# Editing a minibinder against a Chlamydiia phage protein

The surface covered by our binder was a set of strands and their neighbouring loops on a phage protein from Chlamydiia. It offered exposed backbone, aromatic rings and several acidic side chains.

Target sequence: MENKFTWGDPVVIAKNAPLNFHPGEFASVCGFYKISSEEGAKEFQCKLGDWVYTVEFSDRSDIQIAELYLEKYDAK

Starting minibinder: GKRRVKTLSEKESEKLLEEFKDELKNVKTEEDKEKLGDKILKKLGIEIKPEDDDIYIIEVKGQVLSFPASPKAYYKSIVNFLKDVLKSQ

The two are predicted to dock like this:
């Protein structure tokens, strides 16, 4: 399955994300790989074959988060 | 930034995973993930300098990790990626 985001893409954490994934916060994509183990899928609350991204927040902190919890940021 | 690709053969992938297997399984703190990630990069012959703006693409056992040299989040990405590859075997 093709990844939805790539390096430098602006994203926002979905409102329905678990609190530890910082729902509603703006971030930038800075890495990704596809989950290939059941344990990894459980850890990120996603499915085998889903993409996991490293995202950086404005304070330079980062997390890893599954694609299903990311939305494209459209500055309007 | 240019793209730098490191593709490990099946044998090279197996050797890398076997060498770091115990460290990957036992790493717990973010600080130790940073140290382990740096160690793995050195083993791969990858040195990332402070002004590096390249994109790195690493393939292990047919699985691909992609990350920019900046910001320095890549060491945790490498560790989590390899843990996932190891557990998928």
């Amino acid at each position: 399955m093709e990844n939805k985001f790539t390096w430098g893409d602006p994203v926002v954490i979905a409102k329905n994300a678990p609190l530890n994934f910082h729902p509603g916060e703006f971030a930038s994509v800075c890495g990704f790989y596809k989950i290939s183990s059941e344990e990894g899928a459980k850890e990120f609350q996603c499915k085998l074959g889903d993409w996991v991204y490293t995202v950086e927040f404005s304070d330079r902190s980062d997390i890893q988060i599954a694609e299903l919890y990311l939305e494209k940021y459209d500055a309007k | 930034g240019k793209r730098r690709v490191k593709t490990l053969s099946e044998k090279e992938s197996e050797k890398l995973l076997e060498e770091f297997k115990d460290e990957l399984k036992n790493v717990k703190t973010e600080e130790d993930k940073e140290k382990l990630g740096d160690k793995i990069l050195k083993k791969l012959g990858i040195e990332i300098k402070p002004e590096d703006d390249d994109i790195y693409i690493i393939e292990v056992k047919g699985q691909v990790l992609s990350f920019p040299a900046s910001p320095k989040a890549y060491y945790k990405s490498i560790v989590n990626f390899l843990k996932d590859v190891l557990k998928s075997q």

The binder laid its third strand beside the target's Cys30 and Phe32, and its third helix across target Asp62, Tyr33 and the Ser36–Ser37 loop. Nothing was measured in a lab: structures and effects alike were computed. Each mutant was made from, and compared with, the best binder so far, which we'll call the template.

## Mutant 1

Ala73Gly/Asn80Lys/Lys87Glu was predicted to hurt binding. Lys80 traded a hydrogen bond to target Gln64 for a salt bridge with target Glu43. Glu87 put like charges together at target Glu39, and Gly73 drew away from target Asp62. Any of these could have contributed.

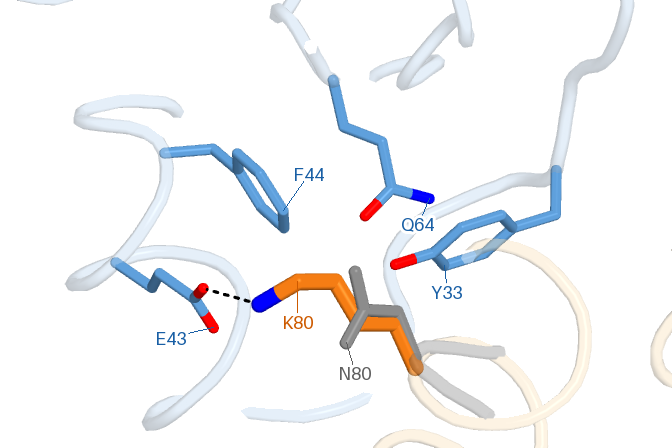
Asn80Lys near target Glu43 and Gln64, with the old side chain gray, the new one orange and target residues blue. Here and below, any dashes link polar atoms that lie close in one sampled model; a bond that most other predictions lack is treated as absent in the text.

## Mutant 2

With Pro68Thr/Pro71Ser/Ala73Gly, predicted binding went sharply upward, giving us a new template. Proline has no backbone NH to donate, and Thr68 now made a backbone hydrogen bond with target Cys30, a plausible source of the gain. Ser71 kept its predecessor's contacts, Gly73 made little contact, and binder Ser70 gained a backbone hydrogen bond to target Arg60.

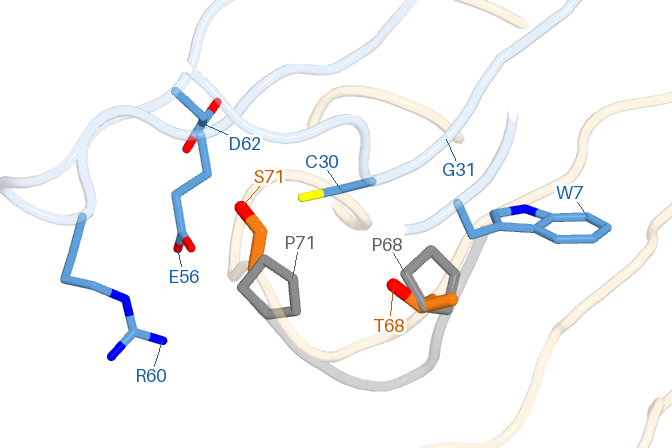
Pro68Thr and Pro71Ser with target Trp7, Cys30, Glu56 and Arg60.

## Mutant 3

The predicted affinity of Lys76Leu/Ser77Gly came out about even, so the template stayed. Leu76 gave up the salt bridge to target Asp62, and Gly77 lost hydrogen bonds to target Thr54 and Gln64. Perhaps those bonds had been worth little more than bonds to water.

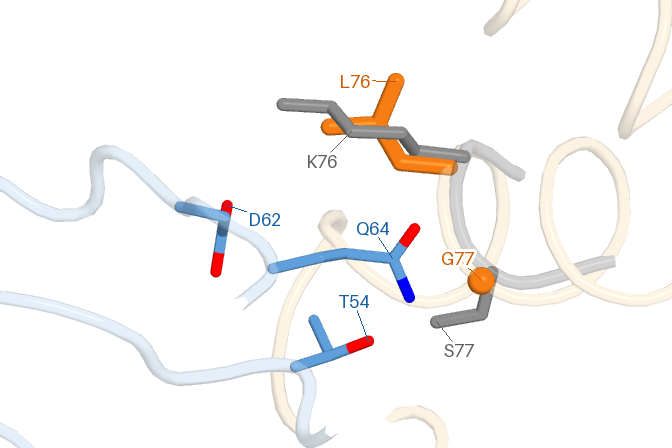
Lys76Leu and Ser77Gly beside target Thr54, Asp62 and Gln64.

## Mutant 4

What Thr68Ala/Gly73His/Ser77His did to modelled binding was reduce it. Ala68 kept the backbone pairing, and His73 added hydrogen bonds to target Arg60 and Asp62, but binder Ser70 lost its own bond to that arginine. Two bulky rings may have crowded the helix.

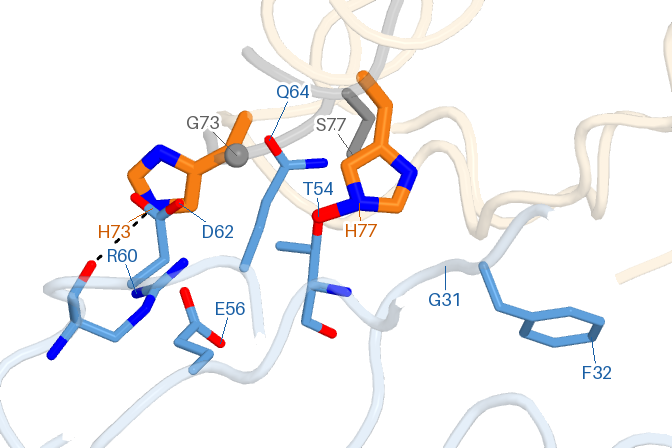
Gly73His and Ser77His facing target Thr54, Arg60 and Asp62.

## Mutant 5

Val64Thr/Lys87Glu made the binder bind better in the prediction, and became the template. Thr64, like the valine, only grazed the target. Glu87 lost the salt bridge to target Glu39 but hydrogen-bonded to target Ser37, while binder Lys33 found target Glu43. These gains may have outweighed the repulsion, though neither edit was tested alone.

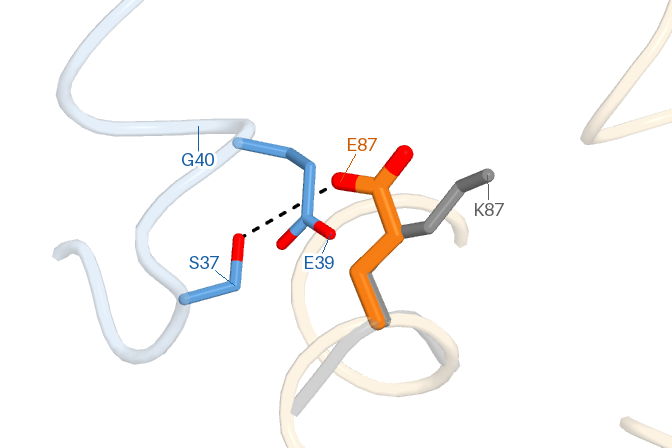
Lys87Glu beside target Ser37 and Glu39.

## Mutant 6

The Ser71Ile/Val85Gln/Glu87Lys change hurt predicted binding badly. Ile71 touched the same target residues as the serine, and Gln85 added a hydrogen bond to target Ser36. However, Lys87 lost the bond to target Ser37 without recovering its old salt bridge, and binder Lys33 let go of target Glu43.

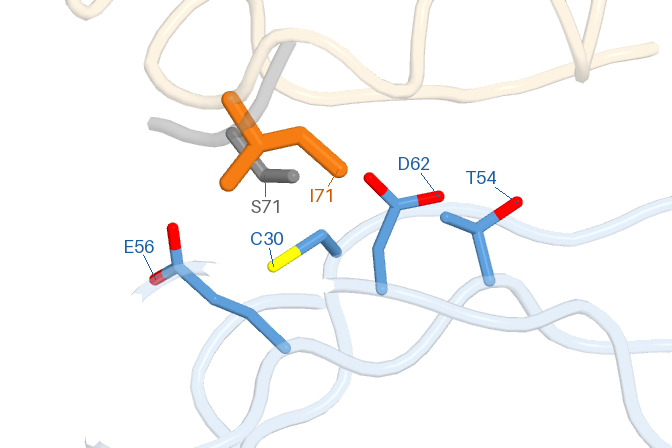
Ser71Ile near target Cys30 and Glu56.

## Mutant 7

For Thr68Ile/Glu87Leu, predicted binding moved in neither direction, and we kept the template. Ile68 preserved the backbone pairing and rested against target Trp7 and Cys30. Leu87 shed both the hydrogen bond to target Ser37 and the repulsion from target Glu39, which may have cancelled out.

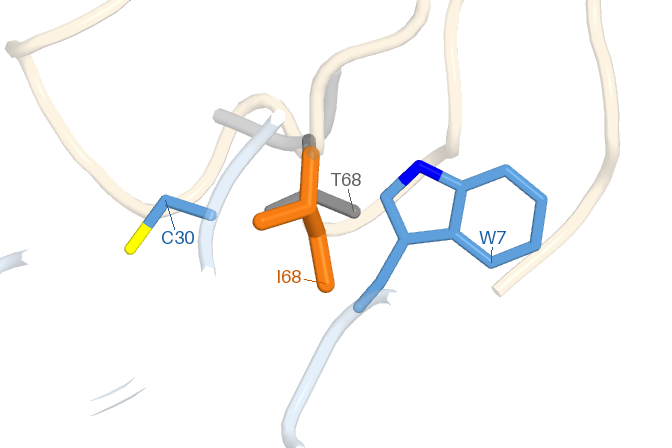
Thr68Ile with target Trp7 and Cys30.

## Mutant 8

Set against the template, Ser66Gly/Val85Ile came out behind in computed affinity. Gly66 still paired with the backbone of target Phe32, but lost the serine's hydrogen bond to target Trp7 and its packing against both rings. Since position 85 hardly met the target before or after, the glycine was the likelier cause.

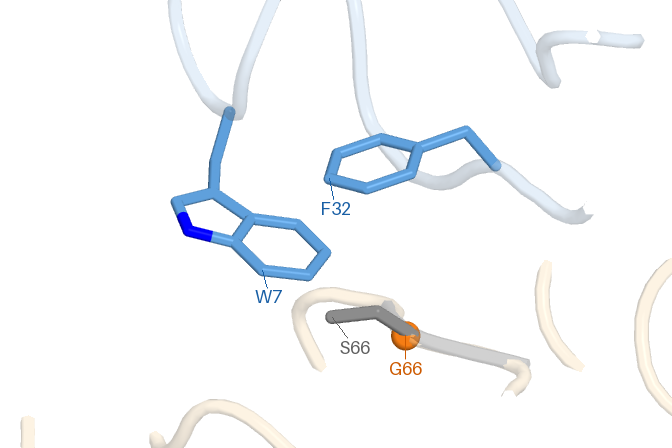
Ser66Gly beside target Trp7 and Phe32.

## Mutant 9

What Lys6Leu/Glu14Lys/Ser77Ala did was improve predicted binding, and it took over as template. Positions 6 and 14 made no lasting target contact, and 77 only brushed the surface. Binder Ser71 gained a hydrogen bond to target Glu56, but the contacts explained little. Alanine might have steadied the helix.

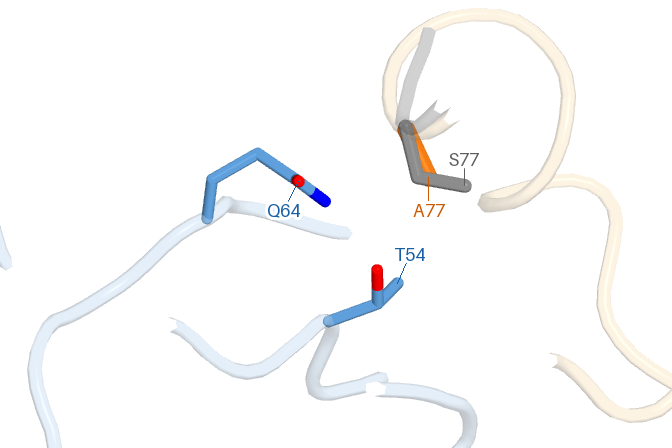
Ser77Ala opposite target Thr54 and Gln64.

## Mutant 10

Phe81Trp/Lys83Glu/Glu87Ala was predicted to bind much as before, leaving the template in place. Trp81 lay against target Tyr33, as the phenylalanine had. Glu83 brought a like charge near target Glu43, while Ala87 removed one near target Glu39 and gave up the bond to target Ser37.

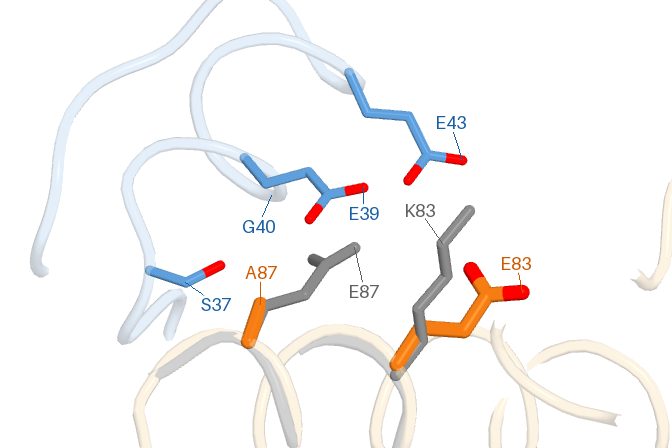
Lys83Glu and Glu87Ala near target Ser37, Glu39 and Glu43.

## Mutant 11

Lys76Tyr/Phe81Met/Glu87Gln did serious harm to modelled binding. Gln87 kept the hydrogen bond to target Ser37. Tyr76 lost the salt bridge to target Asp62, but mutant 3 had tolerated that loss. Tyrosine's bulk, or Met81 replacing a ring against target Tyr33, may have mattered more.

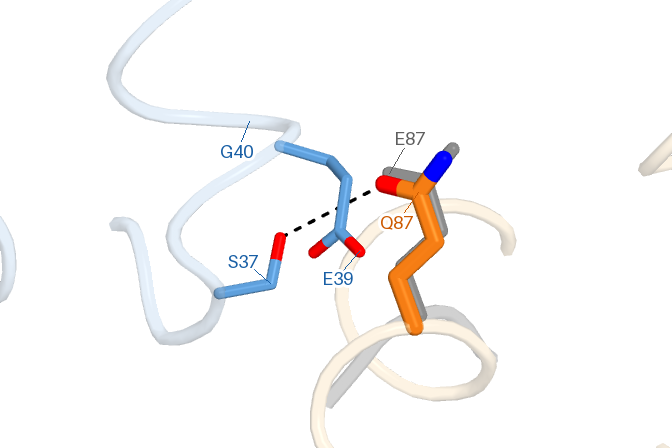
Glu87Gln beside target Ser37 and Glu39.

## Mutant 12

With Ile55Lys/Ser66Gly/Glu87Pro, the direction of predicted binding was steeply downward. Lys55 put a charge against target Trp7, and Gly66 again lost its hold on that ring. Pro87 lost contact with the target and could have distorted the helix end.

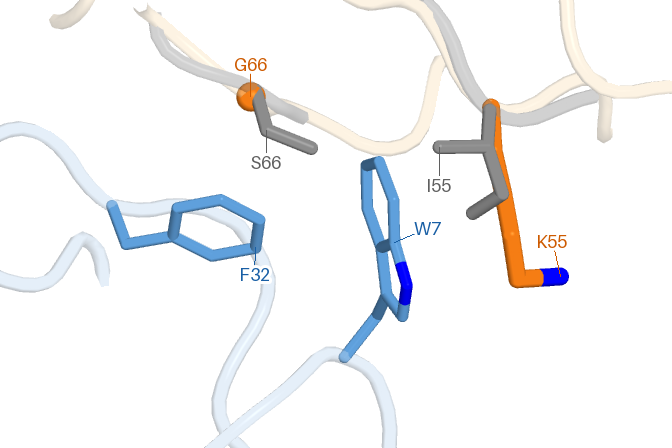
Ile55Lys and Ser66Gly with target Trp7 and Phe32.

## Mutant 13

The expected affinity of Asp84Ser/Val85Ala fell behind the template's. Asp84 had packed against target Tyr33 and Ile35 and hydrogen-bonded to the backbone and side chains of target Ser36 and Ser37. The shorter serine held only Ser36. With position 85 still peripheral, that shrunken network probably explained the drop.

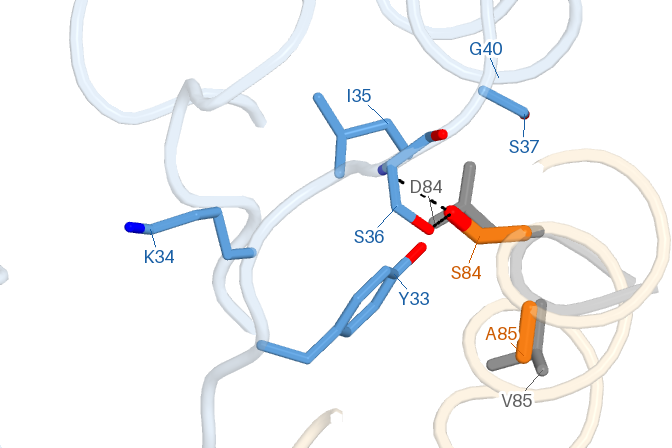
Asp84Ser and Val85Ala near target Tyr33, Ile35, Ser36 and Ser37.

## Mutant 14

Lys33Glu/Thr68Pro/Gly73Ala reduced predicted binding greatly. Binder Glu33 lost the salt bridge to target Glu43, and Ala73 pressed on target Asp62 again. Pro68 removed the backbone hydrogen bond with target Cys30, supporting our reading of mutant 2 without isolating it.

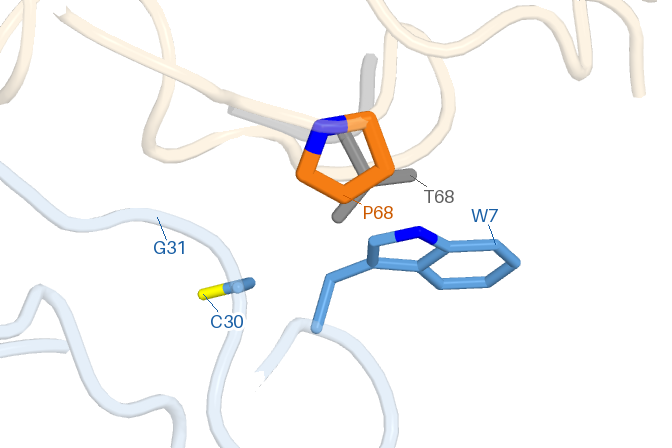
Thr68Pro beside target Trp7, Cys30 and Gly31.

## Mutant 15

Ala77Ser/Asn80Arg/Glu87Arg made the binder bind worse in the model. Ser77 hydrogen-bonded to target Thr54, and Arg80 to target Gln64, but the asparagine's packing against target Tyr33 and Phe44 vanished. Arg87 paired with target Glu43 while binder Lys33 lost it, so that salt bridge merely changed hands.

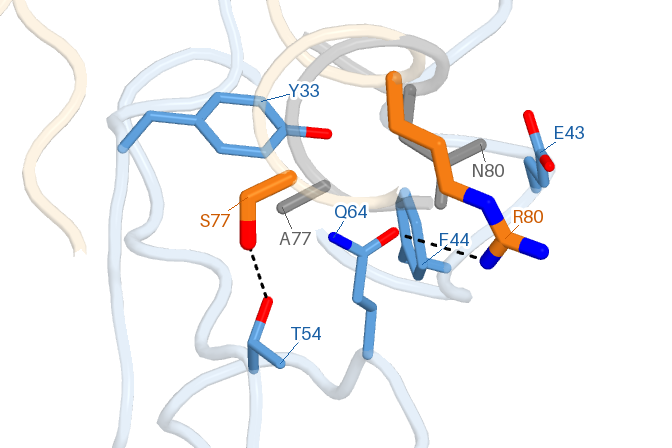
Ala77Ser and Asn80Arg with target Tyr33, Phe44, Thr54 and Gln64.

## Mutant 16

The Ile55Met/Leu65Val/Phe67Ala change was predicted to hurt binding. Met55 and Val65 still touched target Trp7 and Tyr33 respectively, although binder Ser66 no longer packed against target Phe32. Phe67 had scarcely met the target, so its ring may have supported the binder's own fold.

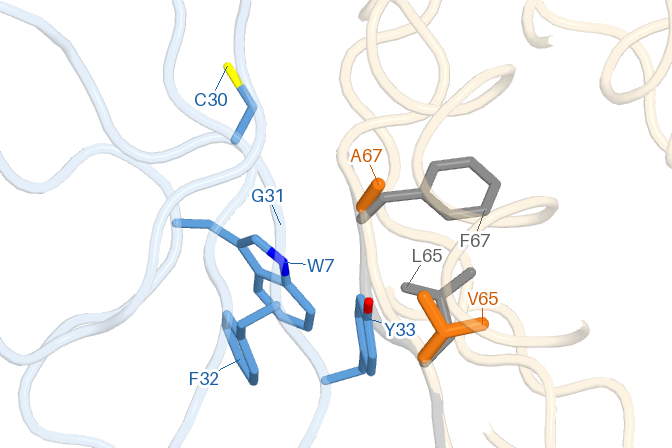
Leu65Val and Phe67Ala near target Trp7, Phe32 and Tyr33.

## What the target wanted

The best design was mutant 9, which carried forward the edits of mutants 2 and 5. Its interface was predicted with confidence, and its computed binding was far better than the start's.

Final sequence: GKRRVLTLSEKESKKLLEEFKDELKNVKTEEDKEKLGDKILKKLGIEIKPEDDDIYIIEVKGQTLSFTASSKGYYKAIVNFLKDVLESQ

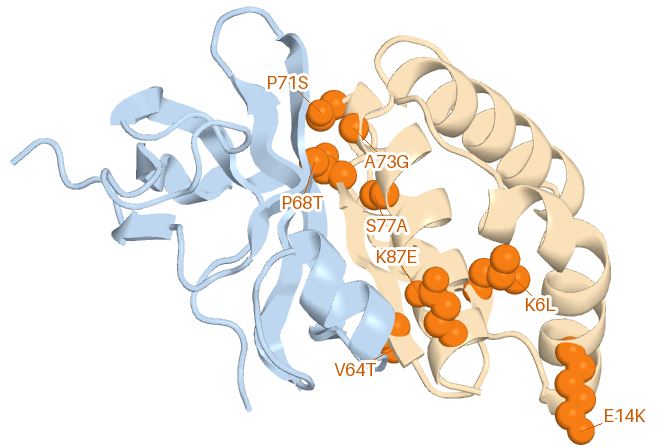
The final complex, with the target pale blue, the binder pale orange and side chains that differ from the start as orange spheres.

Because edits always came in groups, our lessons about single positions remained inferences. The predictions favored a binder strand paired with target Cys30 and Phe32, with a free backbone NH at 68, supplied by threonine or isoleucine. They favored Ser66 and hydrophobic Ile55 against target Trp7, and Leu65 and an aromatic residue at 81 against target Tyr33.

Along the helix, they favored Asp84 gripping the target's serine loop, asparagine at 80, and small residues at 73, 77 and the preceding loop position 71. Binder Lys33 suited target Glu43, although some mutants lost that salt bridge for no clear reason. Position 87 accepted glutamate, leucine or alanine, despite the acidic target residue beside it.

The choices to avoid, as far as the predictions went, were proline at 68 or 87, glycine at 66, a shortened side chain at 84, bulk at 73 and 77, and long basic residues at 80.